# Side-chain chemistry at the interface with a HigA antidote protein

The site on this bacterial HigA family addiction module antidote protein posed a mixed chemical problem. Aromatic and aliphatic groups lay among charged side chains and loops, so a binder had to cover nonpolar surface without stranding polar groups. The starting design, a 64-residue minibinder, approached it with two helices and a small sheet. All structures and binding effects described here were computed rather than measured, and could be mistaken.

Target sequence: MVRIPTHRQPTPPGEMLLEEFLLPMSITQRQLADAIHVPYQRINEIVNGRRGITPATALRLAKFFEVSPDFWMNLQLRWDLYQAQQSESHGLQNNKKQGACPHRQNSKWQFW

Starting binder sequence: MTAIEYLFERLKRRFEKRFGSEYRIERVNKNTVEVYSKKDNRLVERLDLEHWLWLMIDLFYIKQ

Folding the sequences together gives this model.
């Protein structure tokens, strides 16, 4: 399940890859690129936010890290939708929204 | 240890540091996480692992 923040920037996919996978596991960008058989520059561009994660790259990351490809694609989806929402908010008037939720029933742990 | 297990343990430790007086987290199998209230020992929520991880990512890693 993917949540898309409406007012806060989600973690960029490359930042998640670097900060929560590569660094804690002591894997360099070059080591990852070699291991999944992609050019180093592709990994570097993903990490620094210049390139998105494609489905092909998500499959390679999923195999290497033993996570579902959905994890990587959802990171990218959340990022892309947030960026699109920011562009739409700047270019469109969005003041005529219905109430956010007439009856919001969230688990209280969701606000932790 | 897999990458997902690494991530789970890091996020679990952060959750427990902030909310551990009120809640506890139990990974009941490889795909399922349960959240319990310490106040009354009741099950608050049962989630698949990836859903819980996403909620914790939103909680601890969103830049604002």
């Amino acid at each position: 399940m993917v949540r898309i923040p409406t007012h806060r920037q989600p973690t960029p996919p490359g930042e998640m890859l670097l900060e929560e996978f590569l660094l804690p596991m002591s894997i360099t960008q070059r080591q990852l690129a070699d291991a999944i058989h992609v050019p180093y520059q592709r990994i570097n561009e993903i990490v620094n936010g210049r390139r998105g994660i494609t489905p092909a790259t998500a499959l390679r990351l999923a195999k290497f890290f033993e996570v579902s490809p959905d994890f990587w694609m959802n990171l990218q989806l959340r990022w892309d939708l947030y960026q699109a929402q920011q562009s739409e908010s700047h270019g469109l008037q969005n003041n005529k929204k219905q109430g956010a939720c007439p009856h919001r029933q969230n688990s209280k742990w969701q606000f932790w | 240890m897999t990458a997902i297990e690494y991530l789970f343990e890091r996020l679990k430790r952060r959750f427990e540091k902030r909310f551990g007086s009120e809640y506890r987290i139990e990974r009941v199998n490889k795909n399922t996480v349960e959240v319990y209230s310490k106040k009354d020992n009741r099950l608050v929520e049962r989630l698949d692992l990836e859903h819980w991880l996403w909620l914790m990512i939103d909680l601890f890693y969103i830049k604002q």

## Helix 2 and the target surface beneath it

The binder change W54M was a probable improvement and was carried forward. Methionine lay against the same target residues as tryptophan had: F71, N74, L75 and R78. The pose shifted, and binder Y6 and R10 gained hydrogen bonds to the target backbone at P24 and E20. A slimmer, flexible side chain may have let the helices settle differently.

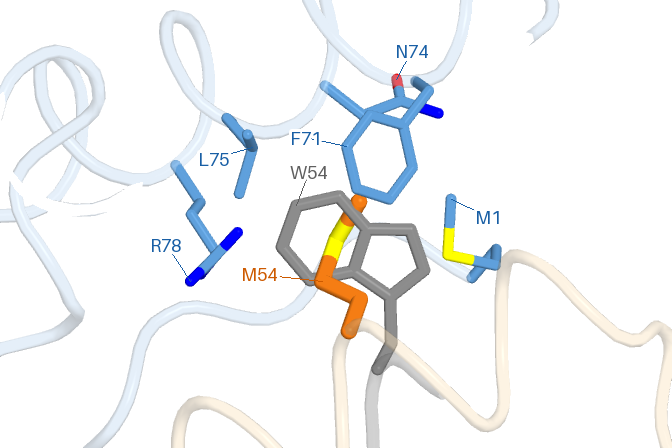
W54M beside target F71, N74, L75 and R78, with the old side chain gray, the new one orange and the target's residues blue. Dashes in these pictures mark polar contacts in a single prediction; the discussion ignores those that don't recur across predictions.

R18E with I57F left predicted affinity essentially unchanged and was not kept. Neither residue at position 18 held a steady contact. At 57, phenylalanine kept target M16, exchanged T11 for E20, F21 and F71, and so touched more surface without evident benefit.

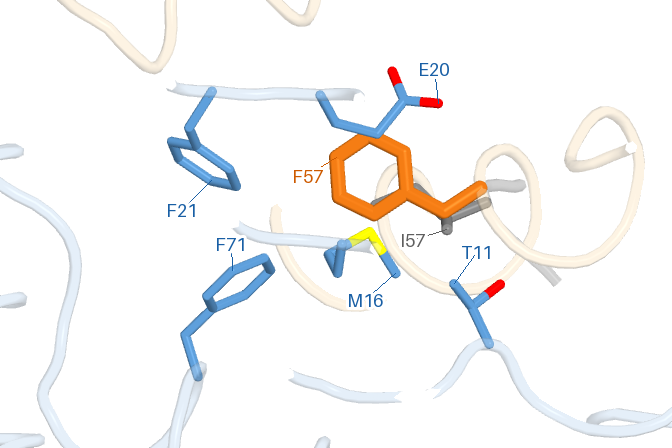
I57F with target T11, M16, E20, F21 and F71.

Taken together, L7V, F19Y, E45P and Y61I appeared to disfavor binding and were rejected. No reliable pose emerged. Previously, binder L7 had touched target F21, while Y61 had covered target P10 to P12 and hydrogen-bonded to E15. Isoleucine cannot make that side-chain bond, and proline can disrupt a strand, but the cause remained unresolved.

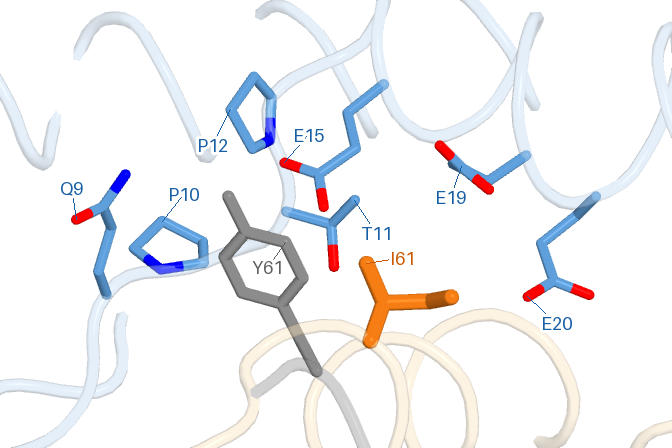
Y61I with target Q9 to P12, E15, E19 and E20.

The combination of E45Q, H51D, I57V and F60Y was likely beneficial and became the best design so far. Glutamine 45 rested on target W109 and hydrogen-bonded to it, where glutamate had made no lasting contact. Valine 57 added target E20 to T11 and M16, D51 only grazed target M1, and Y60 stayed unengaged. The new bond was a plausible contributor, though no change was isolated.

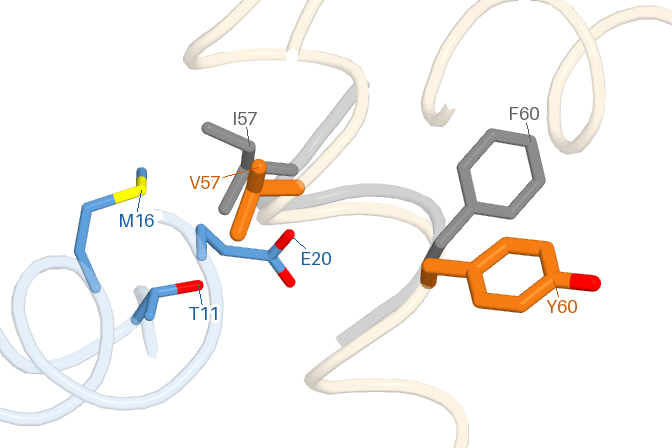
I57V and F60Y near target T11, M16 and E20.

Following Y23Q, E50V, W52S and Y61L, predicted affinity decreased, and the variant was dropped. In a shifted pose, position 23 moved from target K108 to V2. Valine 50 lacked glutamate's hydrogen bonds to target S68, serine 52 lost tryptophan's packing against target W109, and leucine 61 lost the bond to target E15. Any of these losses could have mattered.

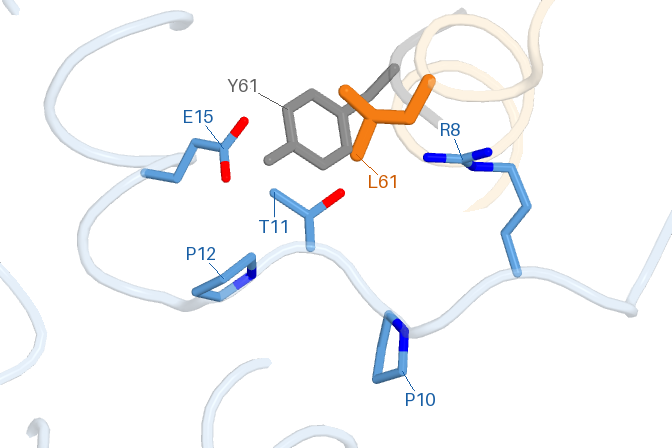
Y61L with target R8, P10, T11, P12 and E15.

## Helix 1 and the start of helix 2

Y6H with F19L was a probable wash and was not retained. Binder Y6 had rested on target P24 and M25, and F19 on target W109. Neither replacement kept a steady contact, suggesting that this packing contributed little in that pose.

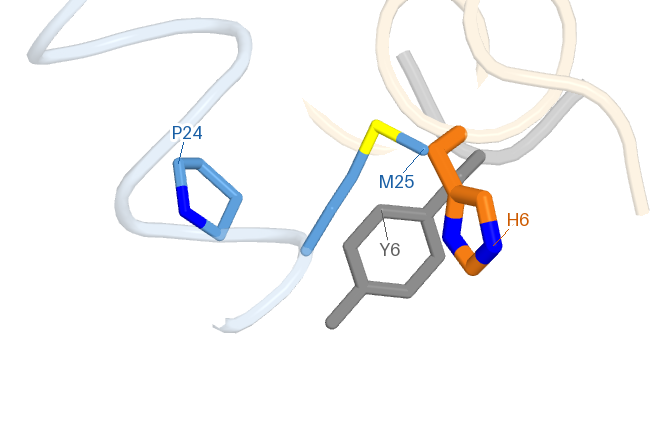
Y6H near target P24 and M25.

E50Q with L59Y lowered predicted affinity and was discarded. Glutamine 50 still touched target F71 but lost the hydrogen bonds to S68, perhaps because an amide accepts them less strongly than a carboxylate. Position 59 only brushed the target before and after, so its share was unclear.

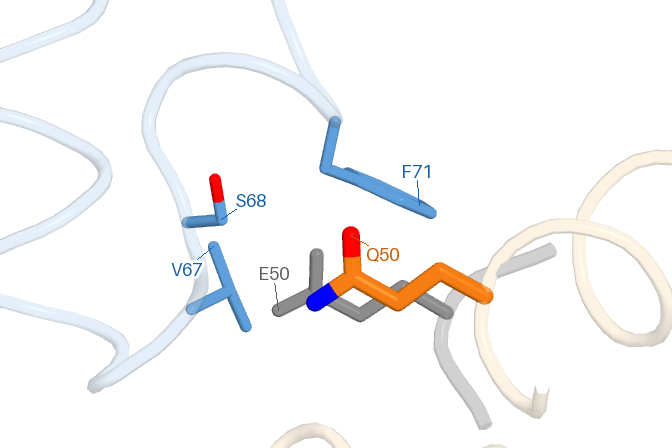
E50Q beside target V67, S68 and F71.

As a pair, L7A and L49Q appeared to favor binding strongly, and both were adopted. Alanine 7 gave up leucine's contact with target F21, while the previously unengaged position 49 gained a hydrogen bond to the backbone of target S68. The pose shifted: binder E50 left target S68 and F71, binder F15 and F19 reached target F111, and F19 also met W112. Less bulk and a new polar anchor may together have permitted this arrangement.

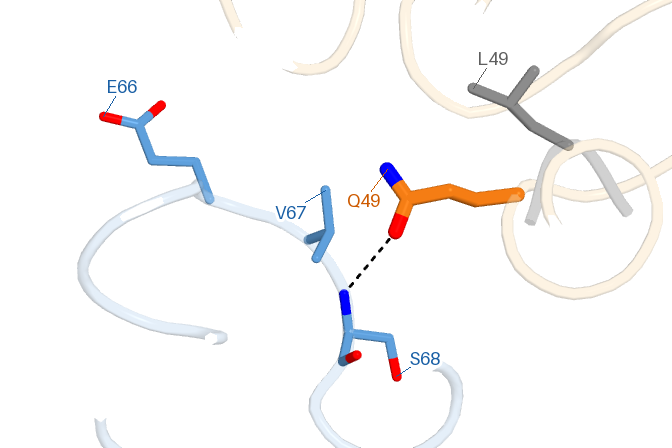
L49Q beside target E66, V67 and S68.

## The sheet and the target's aromatic tail

L47E with E50G was likely detrimental and was set aside. Glutamate 47 lost leucine's packing against target W109, a ring better suited to a nonpolar partner. Glycine 50 removed a like-charge approach to target D70, but also a hydrogen bond to N74, and may have weakened the helix.

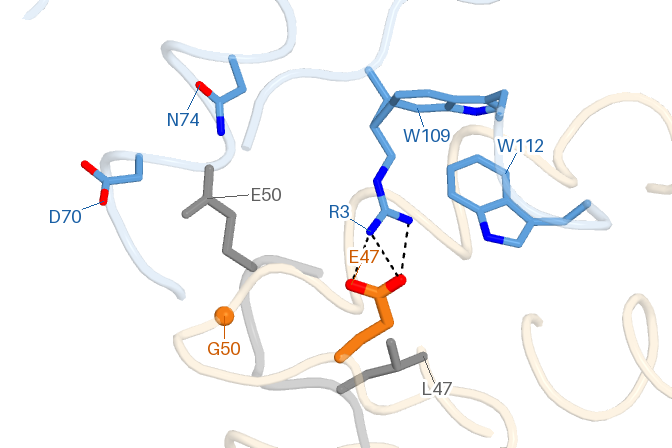
E50G and L47E with target D70, N74, W109 and W112.

After R14M and Y23H, predicted affinity increased, making this the best design so far. Methionine 14 surrendered arginine's salt bridge to target E20, and histidine 23 lay against target F111 as tyrosine had. These contacts did not explain the gain, although elsewhere binder V44 reached target F111, M56 reached target F21, and Y61 gained a backbone hydrogen bond to target R8.

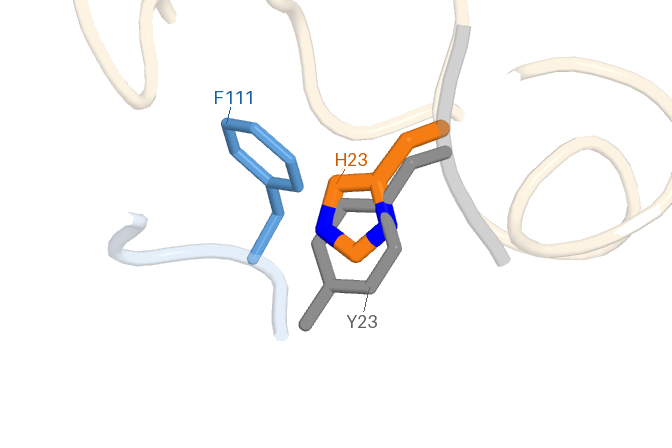
Y23H against target F111.

## The outer positions of both helices

Y6I was probably neutral and was not taken forward. Isoleucine kept target M25 but lost P24. As the histidine variant had suggested, tyrosine seemed dispensable here.

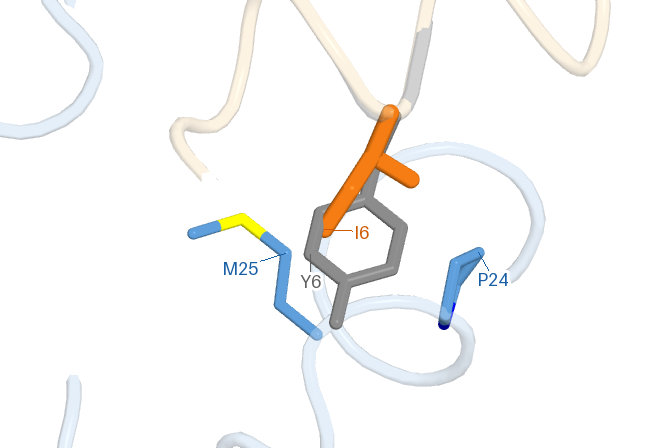
Y6I near target P24 and M25.

Y61D reduced predicted affinity and was rejected. Tyrosine had lain along target P5, R8 and P10. Aspartate kept a backbone hydrogen bond to R8 and added bonds to target T11 and a salt bridge to target R78, but forfeited the packing. The polar gains apparently could not replace a broad ring, consistent with the earlier isoleucine and leucine variants.

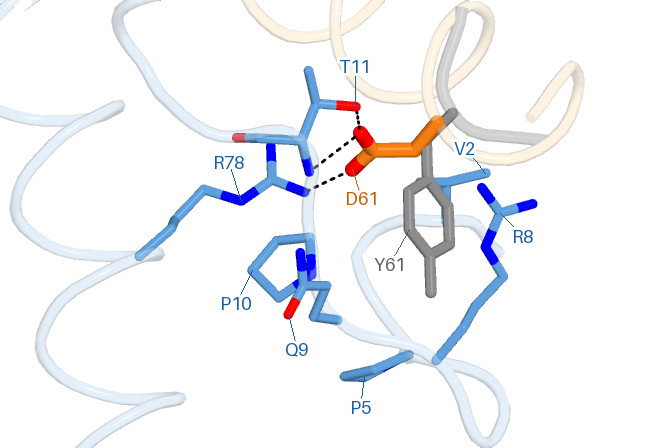
Y61D with target P5, R8, P10, T11 and R78.

Together, E50Q and D58G appeared to disfavor binding severely, and neither was kept. Glutamine 50 lost the hydrogen bond to target N74. Glycine 58 lost aspartate's salt bridge to target R78 and hydrogen bond to W109. The decline exceeded that of the earlier E50Q variant, hinting at an important role for D58, although the backgrounds differed.

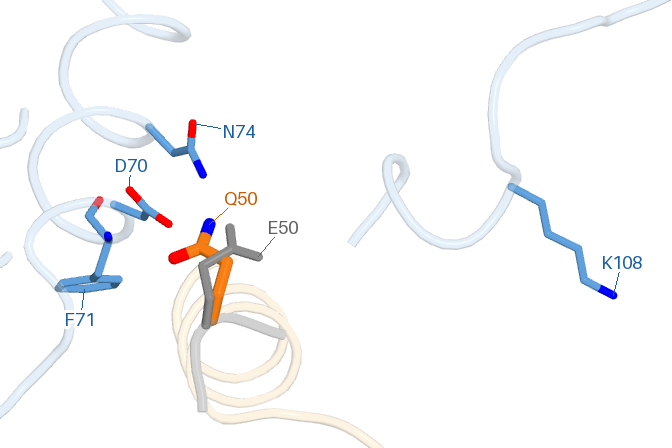
E50Q near target D70, F71, N74 and K108.

L59M was likely to be highly detrimental and was discarded. Both side chains touched target W112, so the local contacts did not account for so large an effect. Elsewhere, binder R10 lost its packing against target P24, and binder V44 left target F111. Leucine's compact, branched shape may have held the arrangement more firmly.

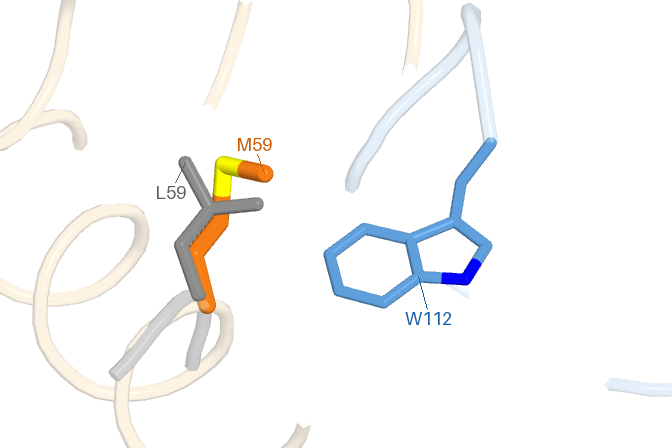
L59M against target W112.

With A3L, predicted affinity fell sharply, and the change was not retained. Alanine had sat against target F21, M25 and F65; leucine exchanged F21 for F64, and binder R10 lost its packing against target E20. These small differences offered no clear explanation.

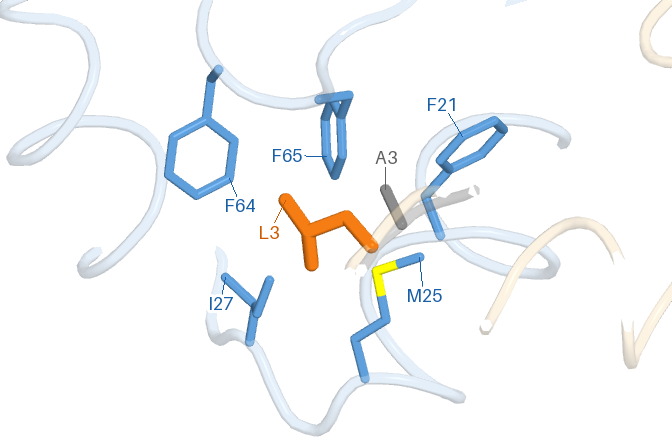
A3L among target F21, M25, I27, F64 and F65.

A3K, Y6I and H23Y together were a probable improvement and were carried forward. Lysine 3 touched target M25, F64 and F65, just as leucine had, so size alone could not explain leucine's result. Its unbranched chain may have fitted better while leaving the charge in solvent. Isoleucine 6 kept target P24 and M25, and the restored tyrosine 23 kept target F111. Y6I alone had seemed neutral, but the gain could not be assigned to any one change.

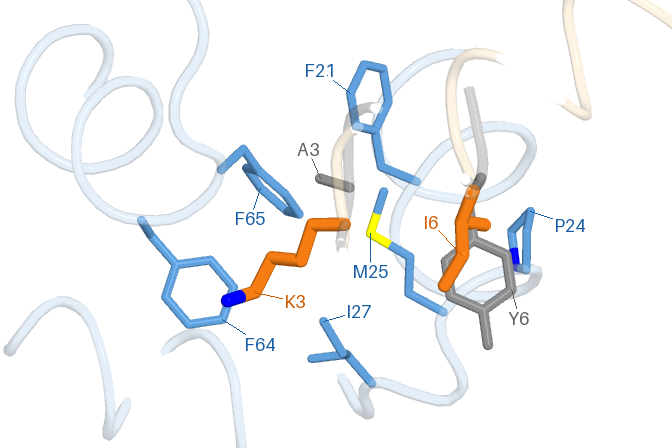
A3K and Y6I with target F21, P24, M25, F64 and F65.

R10A with Q64Y greatly lowered predicted affinity and was dropped. Alanine 10 still touched target E20 but lost arginine's salt bridge to it and the packing against P24. Glutamine 64 had only skimmed target R8 and E15, and tyrosine found no steady partner. The pose shifted, and binder Q49 lost its bonds to the backbone of target E66 and S68. Loss of the salt bridge was the more plausible cause, though it was not isolated.

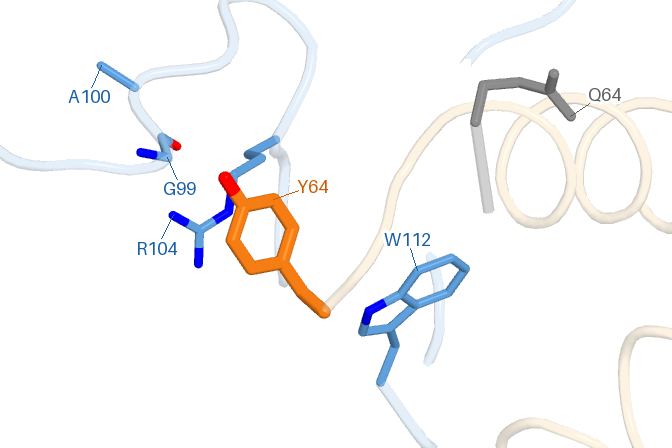
Q64Y with target G99, A100, R104 and W112, the old binder laid onto the new pose.

## The interface as a whole

The best design overall was the variant that introduced A3K, Y6I and H23Y. It also carried L7A, R14M, E45Q, L49Q, H51D, W54M, I57V and F60Y. It was predicted to bind far better than the starting design, with a confidently modelled interface.

Final binder sequence: MTKIEIAFERLKRMFEKRFGSEYRIERVNKNTVEVYSKKDNRLVQRLDQEDWLMLMVDLYYIKQ

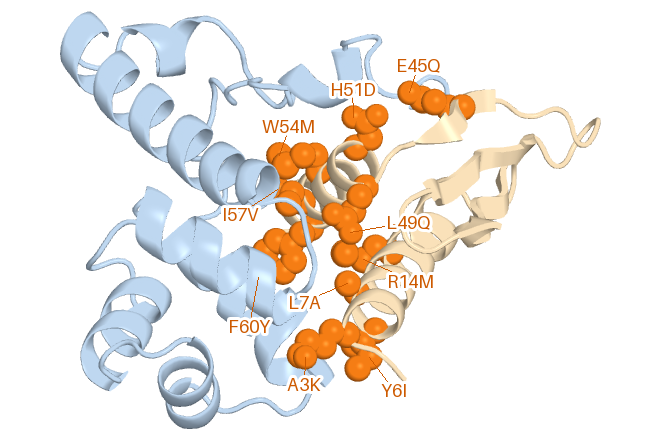
The final complex, with the target pale blue, the binder pale orange and side chains that differ from the start as orange spheres.

The predictions favored a nonpolar center on helix 2, with binder L53, M54 and V57 around target F71, and methionine preferred to tryptophan at 54. The target's aromatic tail, W109, F111 and W112, was covered by binder F15, F19, Y23, L47, L55 and L59. At the helix end, Y61 lay along target P5, R8 and P10, and Y60 hydrogen-bonded to target E15. The clearest single-position preferences were for M54, L59 and Y61.

Around this center, the favored designs paired binder R10 with target E20, D58 with target R78, and E50 with target N74. Glutamines at 45 and 49 bonded to exposed target backbone. On helix 1, they carried a small residue at 7 and alanine or lysine at 3, while position 6 was tolerant. Much of this evidence came from combined changes.

The predictions argued against leucine at 3, methionine at 59 and aspartate at 61. Less directly, they disfavored aliphatic residues at 61, a charge at 47, and removal of the charges at 10, 50 or 58.